# Mutating a nanobody against the putative HNH nuclease YajD

The target is the putative HNH nuclease YajD from Bacillota.

Target sequence: MFNFYKTSVWKSRREKILRRDKYCCRECKRYGKNREATTVHHVNPLEDYPQWRLESWNLISLCGKCHEKMHDRITDKLTALGLQWVERVERMKKIG

Starting nanobody, numbered sequentially along its chain: EVQLLESGGGEVQPGGSLRLSCAASGFTFMLYYMSWYRQAPGKQREWVSTISLLGGADYAESVKGRFTISRDNAKNTLYLQMSSLRAEDTAVYYCAREKRFLRSYTPSAYDVWGQGTLVTVKP

Backbone model:
Amino acid sequence: MFNFYKTSVWKSRREKILRRDKYCCRECKRYGKNREATTVHHVNPLEDYPQWRLESWNLISLCGKCHEKMHDRITDKLTALGLQWVERVERMKKIG
Amino acid sequence: EVQLLESGGGEVQPGGSLRLSCAASGFTFMLYYMSWYRQAPGKQREWVSTISLLGGADYAESVKGRFTISRDNAKNTLYLQMSSLRAEDTAVYYCAREKRFLRSYTPSAYDVWGQGTLVTVKP
């Protein structure tokens, strides 16, 4: 079974995103808090948009708590918070 | 297969109300802006309303205050509640999926359309 998250290309991109985000959770930073990021999140989900899996505009660093808030645990659908990030990155991408 | 299917059209007297539904399938509904358009006989399709991912709504001036767009992401369904209907609201109503990154409200910004549902407001 192919696992994208174990590939060298993902590990390299993950580190680039963490450095971009100064190893801080971007969601916590919106509220003036500095919390260490532990994961890099695909804003538009990997399953729905595999063509954007390595696009830096689609990737954000998150702490574990904020990462858990992006998807409903039971349905695996994006929460309101997850959808806010979808709109936010889309606005940024549209300018390019 | 990506599909949009409208329902809820019919005949109504002036001042009446109707609720249109649009069932979506074959795509991740919650990731798309959705819109209603209408087309009266002999006229071009006219934008009616658009709803964002989070429920923010915008309306054509001619329907503002009378129509309410809504969505239920759990049911993959778009709605249009129409009230205070007038003869000039008579048209075929279409739901449409907006292309990602093209928030323009022109027909060319939409890549999937339903077949339409007829609303007739008697004179």

Every structure and outcome here is computed, and none comes from a measurement.

Step 1. What happens when the binder's arginine 103, in CDR3, changes to threonine? Prediction: Affinity is lower than in the starting design. Arg103 forms a salt bridge with the target's Glu90, whereas the short, neutral threonine finds no lasting partner. Losing that charge pair is the likely cost.

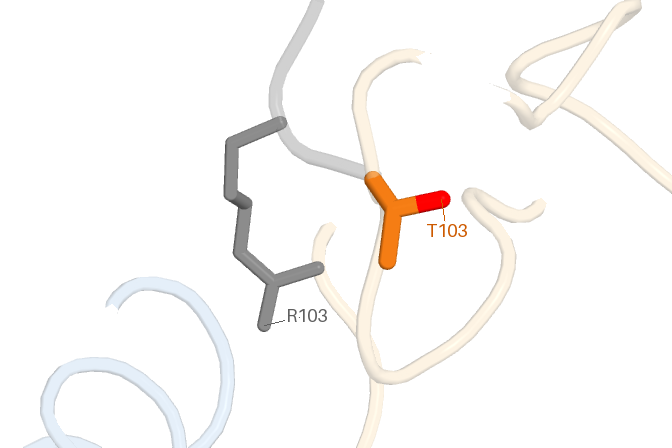
Arginine 103 (gray) to threonine (orange), with the old binder overlaid on the new pose and no target residue (blue in other close-ups) near enough to draw. In every panel, a dashed line is a polar contact in that particular model; the text counts only contacts that most of the models share.

Step 2. What about threonine 28 to asparagine and tyrosine 33 to asparagine in CDR1, with arginine 103 to leucine? Prediction: The combination lowers predicted affinity. Asn28 preserves the hydrogen bond to target Asp48, but Tyr33's bond to Glu87 and Arg103's salt bridge both disappear. The binder's CDR2 also loosens against target Ala80 and Glu87, so several losses may contribute.

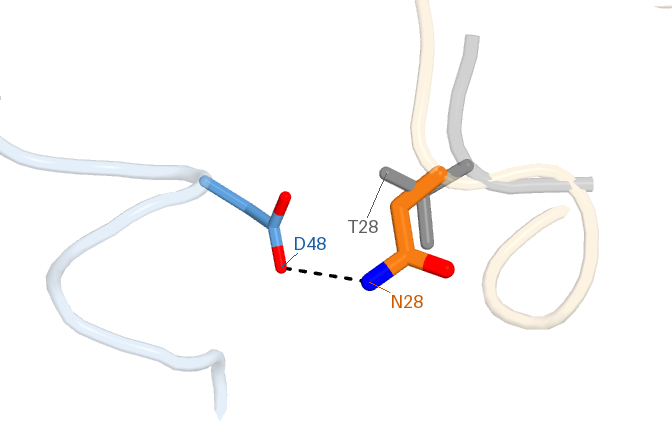
Threonine 28 to asparagine, beside target Asp48.

Step 3. How does the binder respond to leucine 31 to glutamate in CDR1, plus arginine 100 to tyrosine and phenylalanine 101 to tyrosine in CDR3? Prediction: Affinity is far lower, and the variant cannot be placed reliably. Originally, Leu31 lies against target Asp48, Tyr49 and Val86, Arg100 pairs with Glu90, and Phe101 rests on Trp52 and Trp57. Adding an acid and removing a positive charge probably suits this acidic surface poorly.

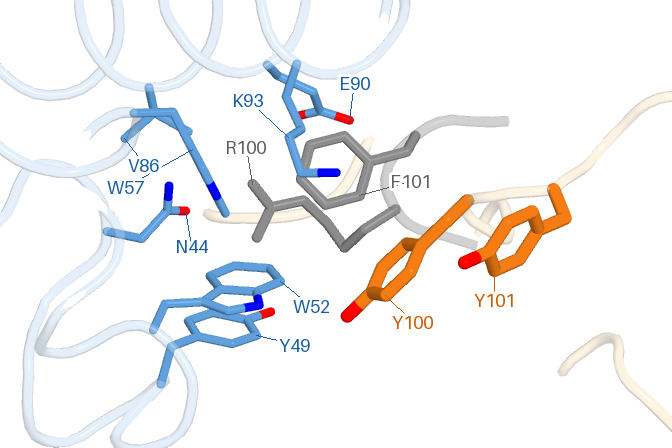
Arginine 100 and phenylalanine 101 to tyrosine, overlaid on the earlier pose near target Trp52, Trp57 and Glu90.

Step 4. What follows from leucine 53 to histidine and leucine 54 to histidine in CDR2, with arginine 100 to valine? Prediction: Much lower affinity, with no trustworthy model of the complex. The leucines normally cover a target helix at Ala80, Leu83, Gln84, Val86 and Glu87. Polar histidines may fit there badly, though their effect cannot be separated from the loss of Arg100.

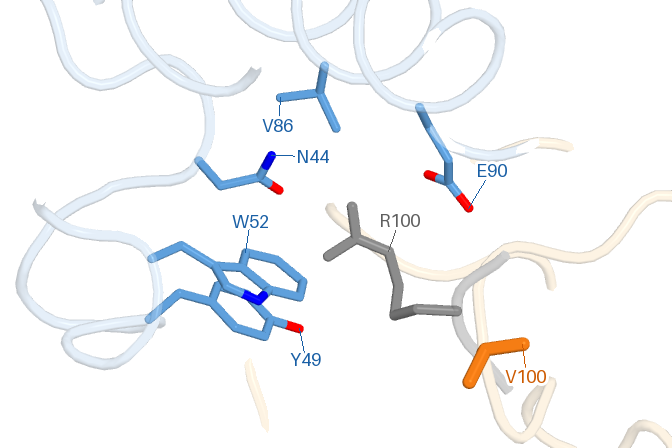
Arginine 100 to valine, overlaid on the earlier pose near target Asn44, Tyr49 and Glu90.

Step 5. What does arginine 100 to threonine do alone? Prediction: It leaves affinity far lower and the binding geometry uncertain. Arg100 hydrogen-bonds to target Asn44 and Tyr49, leans on Trp52 and forms a salt bridge with Glu90. Threonine presumably has neither the reach nor the charge to take over these jobs.

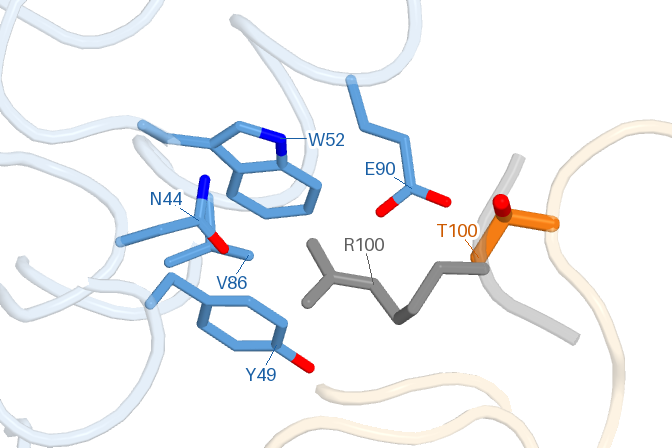
Arginine 100 to threonine, overlaid on the earlier pose near target Asn44, Tyr49, Trp52 and Glu90.

Step 6. How do methionine 30 to glutamine and tyrosine 32 to serine, both in CDR1, fare? Prediction: Affinity is higher, and this becomes the running best. Gln30 stays against target Leu78 and Leu83 and adds a hydrogen bond to the Leu78 backbone, while Ser32 gives up the tyrosine's bond to Tyr49. Binder Leu31 now reaches target Pro45, and binder Ser52 and Leu54 engage Glu87. The gains apparently outweigh the loss, but neither mutation can be credited alone.

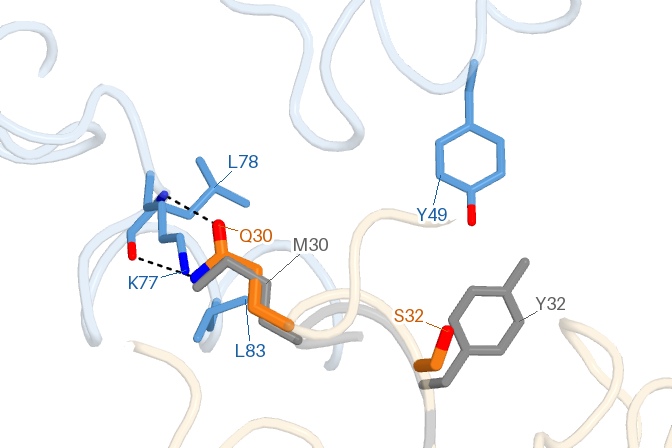
Methionine 30 to glutamine and tyrosine 32 to serine, with target Tyr49, Lys77, Leu78 and Leu83.

Step 7. What comes of arginine 100 to glutamate with phenylalanine 101 to tyrosine? Prediction: Compared with the running best, affinity is far lower. No dependable complex emerges, but an acid now replaces the partner of target Glu90, which plausibly turns attraction into repulsion. The tyrosine's own effect is unknown.

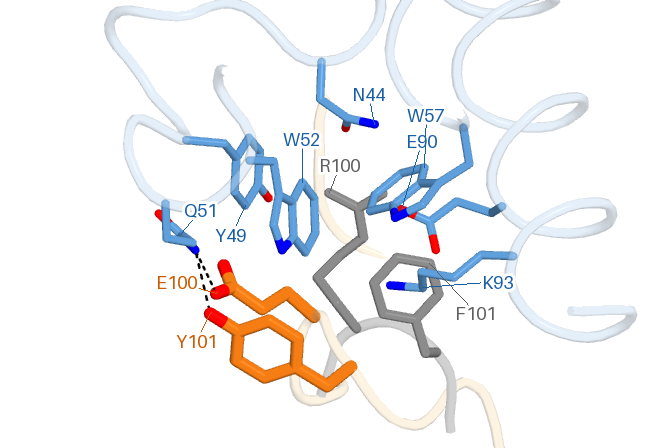
Arginine 100 to glutamate and phenylalanine 101 to tyrosine, with target Trp52, Trp57 and Glu90.

Step 8. What about leucine 102 to serine and tyrosine 105 to arginine, further along CDR3? Prediction: The pair gives higher affinity and is carried forward. Leu102 only grazes target Lys94, Ser102 only grazes Glu90 and Lys94, and neither side chain at 105 holds on to the target. These contacts do not explain the gain.

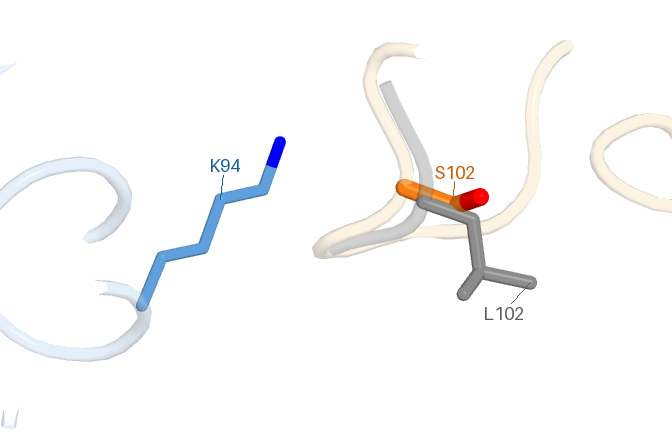
Leucine 102 to serine, beside target Lys94.

Step 9. What is the effect of tyrosine 33 to threonine? Prediction: Affinity is about unchanged, so the running best keeps its tyrosine. Tyr33 touches and hydrogen-bonds to target Glu87, while threonine does neither. That bond seems to add little overall, perhaps because water can replace it.

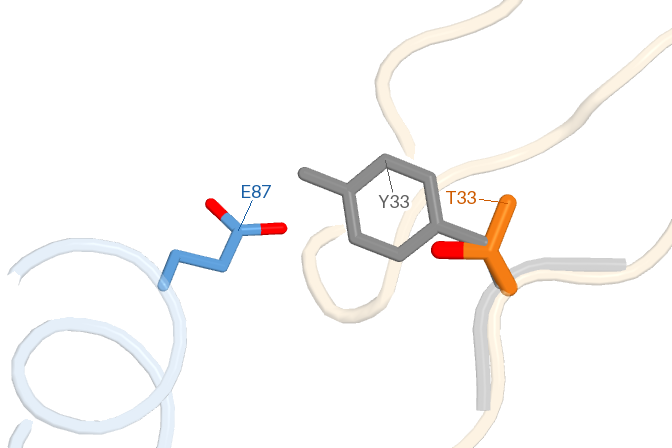
Tyrosine 33 to threonine, beside target Glu87.

Step 10. Where do leucine 31 to phenylalanine, leucine 54 to methionine and serine 102 to threonine lead? Prediction: To far lower affinity. Phe31 extends to target Leu78 and Leu83, but binder Gln30 loses its hold on Leu78, hydrogen bond included. Met54 trades contact with target Gln84 for a backbone bond to Glu87, and Thr102 disengages. The bulky ring may crowd out its neighbor, although it is not tested alone.

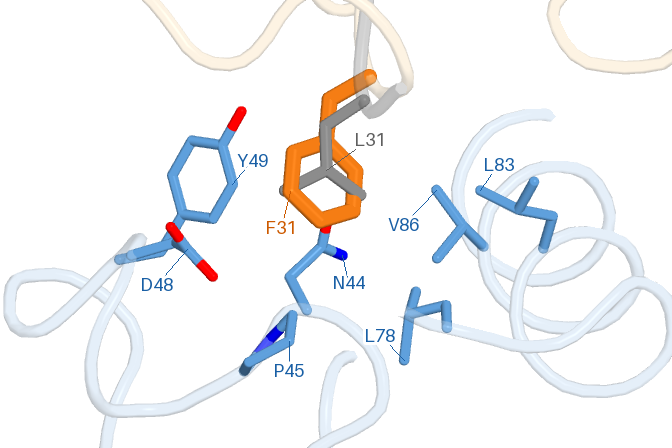
Leucine 31 to phenylalanine, among target Pro45, Asp48, Tyr49, Leu78, Leu83 and Val86.

Step 11. What about glutamine 30 to tryptophan, leucine 31 to asparagine and phenylalanine 101 to methionine? Prediction: Affinity comes out much lower, without a credible bound arrangement. The mutations remove the amide that bonds to target Leu78, the leucine beside Pro45 and Val86, and the ring against Trp52 and Trp57. Any of these could matter.

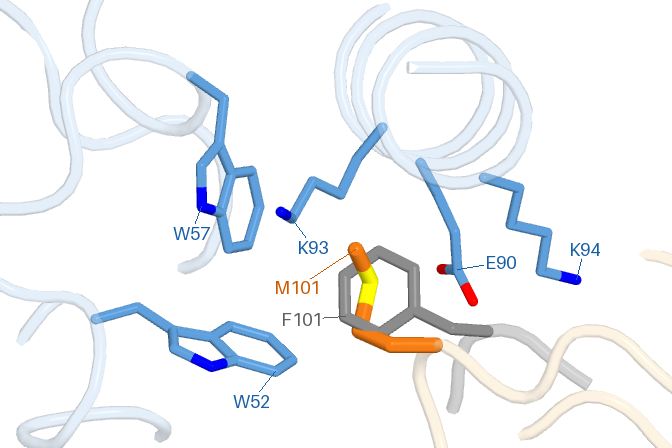
Phenylalanine 101 to methionine, with target Trp52, Trp57 and Lys93.

Step 12. How do glutamine 30 to tyrosine and phenylalanine 101 to aspartate compare? Prediction: Affinity stays roughly level, and neither is adopted. Tyr30 retains the glutamine's contacts, including the bond to the target's Leu78 backbone. Asp101 leaves the target's tryptophans and sits near the like-charged Glu90, but forms a salt bridge with Lys93. Elsewhere, binder Leu54 gains a backbone bond while Tyr33 and framework Asn73 lose hydrogen bonds, so gains and losses may cancel.

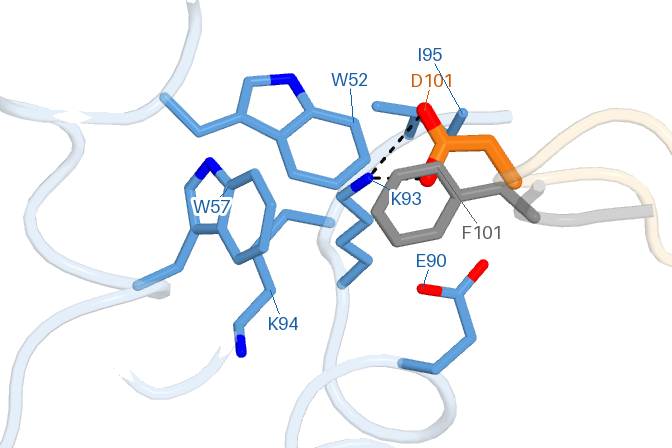
Phenylalanine 101 to aspartate, with target Trp52, Trp57, Glu90 and Lys93.

Step 13. What results from glutamine 30 to methionine, phenylalanine 101 to glycine and arginine 103 to proline? Prediction: This variant has lower affinity. Met30 lacks the bond to target Leu78, Gly101 keeps only its backbone bond to Glu90, and Pro103 loses touch with Lys94. Unlike aspartate, glycine offers no new contact in exchange for the ring, which may be part of the cost.

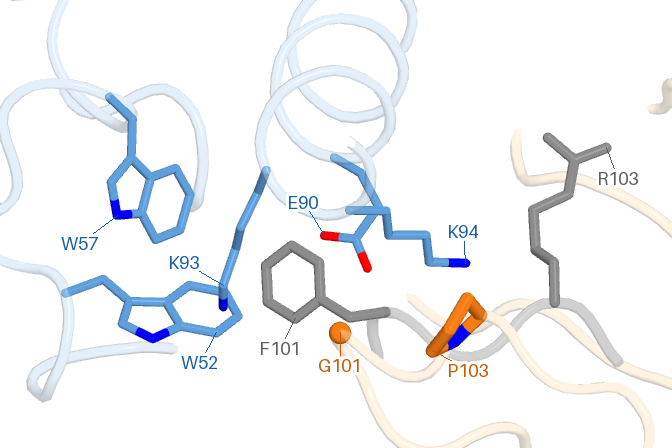
Phenylalanine 101 to glycine and arginine 103 to proline, with target Trp52, Trp57, Glu90 and Lys94.

Step 14. What happens with serine 52 to methionine in CDR2, arginine 100 to methionine and arginine 103 to tyrosine? Prediction: Affinity is far lower, and the binder's placement is unresolved. Methionine cannot reproduce Ser52's hydrogen bond to target Glu87 or Arg100's polar network. Given step 5, losing Arg100 could be explanation enough.

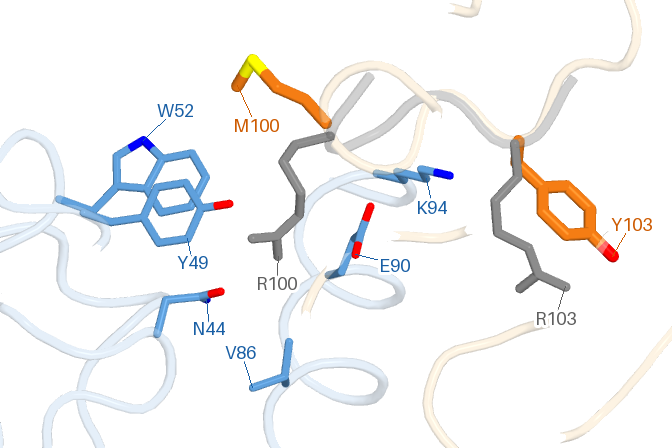
Arginine 100 to methionine and arginine 103 to tyrosine, overlaid on the earlier pose near target Tyr49, Glu90 and Lys94.

Step 15. And serine 52 to lysine, with glutamate 98 to leucine and arginine 103 to threonine in CDR3? Prediction: Together they give higher affinity and form the new running best. Lys52 rests against target Glu87 in place of serine's hydrogen bond, and position 98 stays off the interface. Binder Leu54 gains a backbone bond to Glu87, while Tyr33 loses its bond there and meets Glu90. Unlike in step 1, the outgoing Arg103 sits by target Lys94 with no salt bridge, so threonine may ease repulsion while keeping contact. Each mutation's share is unknown.

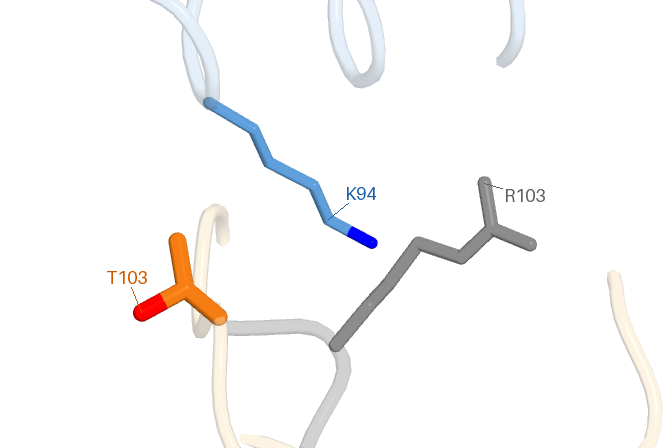
Arginine 103 to threonine, with the old binder overlaid on the new pose beside target Lys94.

Step 16. How do threonine 28 to lysine, glutamine 30 to isoleucine and arginine 100 to glutamine fare? Prediction: Affinity ends up much lower, and no convincing complex forms. The replaced side chains hydrogen-bond to target Asp48, Leu78, Asn44 and Tyr49. Gln100 can donate hydrogen bonds but has no charge to pair with Glu90, a likely part of the problem.

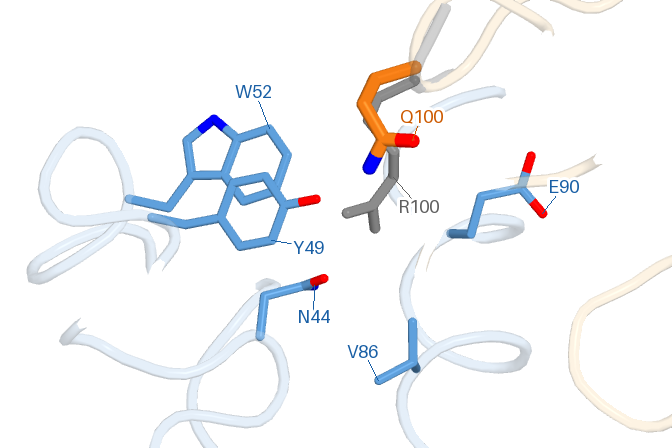
Arginine 100 to glutamine, with target Asn44, Tyr49, Trp52 and Glu90.

Step 17. What does serine 32 to alanine do? Prediction: Affinity is higher, and alanine joins the running best. Neither residue has a persistent partner on the target, though binder Arg100 now nestles against Glu90 as well as pairing with it. An indirect effect on loop shape is possible, but the contacts leave the cause open.

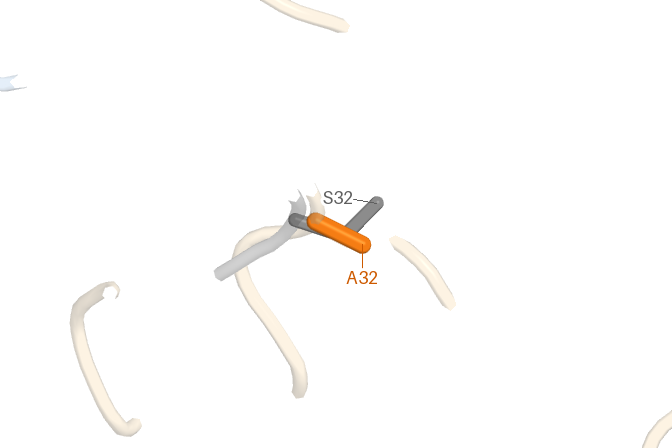
Serine 32 to alanine, with no target residue near enough to draw.

Step 18. What about tyrosine 33 to asparagine with arginine 100 to asparagine? Prediction: The result is far lower affinity. Asn33 hydrogen-bonds to target Glu90, but Asn100 keeps only the contact with Trp52. Binder Lys52 also leaves Glu87, and Phe101 loses its backbone bond to Glu90. The new bond appears to be a poor exchange for the arginine's network.

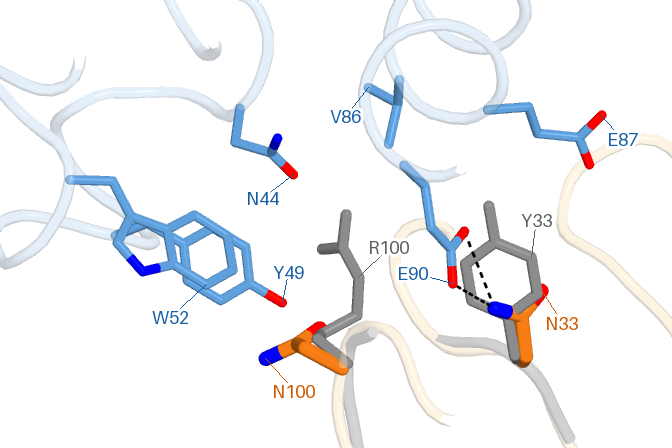
Tyrosine 33 and arginine 100 to asparagine, with target Tyr49, Trp52, Glu87 and Glu90.

Step 19. What follows from tyrosine 33 to histidine, leucine 53 to asparagine and serine 102 to glutamine? Prediction: Affinity is much lower. His33 bonds to target Glu90, but Asn53 merely brushes Leu83 and Val86, and binder positions 53 and 54 lose their backbone bonds to Glu87. Gln102 drops serine's backbone bond to Lys94. A weakened CDR2 grip on the helix is a plausible cause.

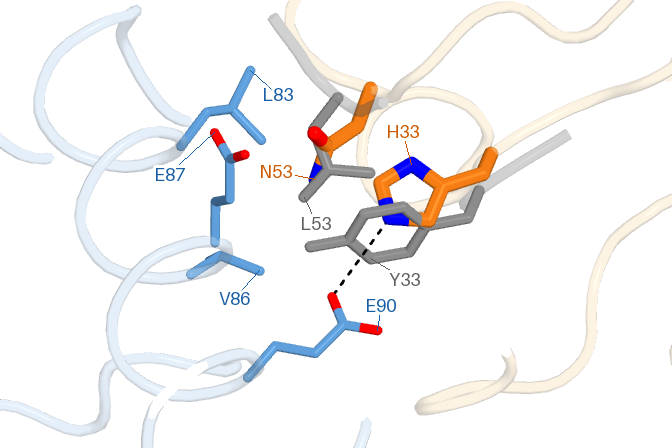
Tyrosine 33 to histidine and leucine 53 to asparagine, with target Leu83, Val86, Glu87 and Glu90.

The overall best is the design from step 17, whose predicted affinity is far higher than the starting nanobody's. It differs by Gln30, Ala32, Lys52, Leu98, Ser102, Thr103 and Arg105, and its interface is modelled with confidence.

Final sequence: EVQLLESGGGEVQPGGSLRLSCAASGFTFQLAYMSWYRQAPGKQREWVSTIKLLGGADYAESVKGRFTISRDNAKNTLYLQMSSLRAEDTAVYYCARLKRFSTSRTPSAYDVWGQGTLVTVKP

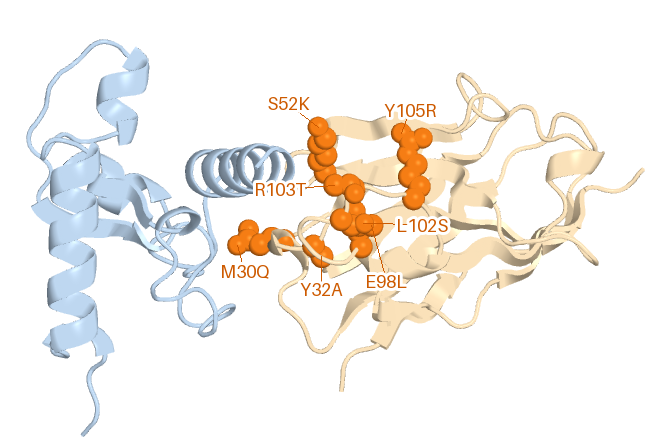
The whole final complex, with the target pale blue, the binder pale orange and side chains that differ from the start as orange spheres.

What does YajD want from a binder? Above all, the predictions favor arginine at 100, long and charged enough to link target Asn44, Tyr49, Trp52 and Glu90. Every variant without it has far lower predicted affinity. They also favor leucines at binder positions 31, 53 and 54, covering the surface around target Pro45, Leu83 and Val86, although that evidence comes from combined mutations. At 30, they lean toward a side chain that can hydrogen-bond to the target's Leu78 backbone.

Other binder positions allow more choice. Phe101 sits well on the target's tryptophans, yet an aspartate pairing with Lys93 is tolerated alongside Tyr30. Tyr33 can give way to threonine, and arginine at 103 seems useful when it reaches target Glu90 but dispensable beside Lys94. Positions off the interface, such as 32, can also raise predicted affinity. The predictions argue against replacing Arg100 and, more tentatively, against polar substitutes for the three leucines or a bulky ring at 31.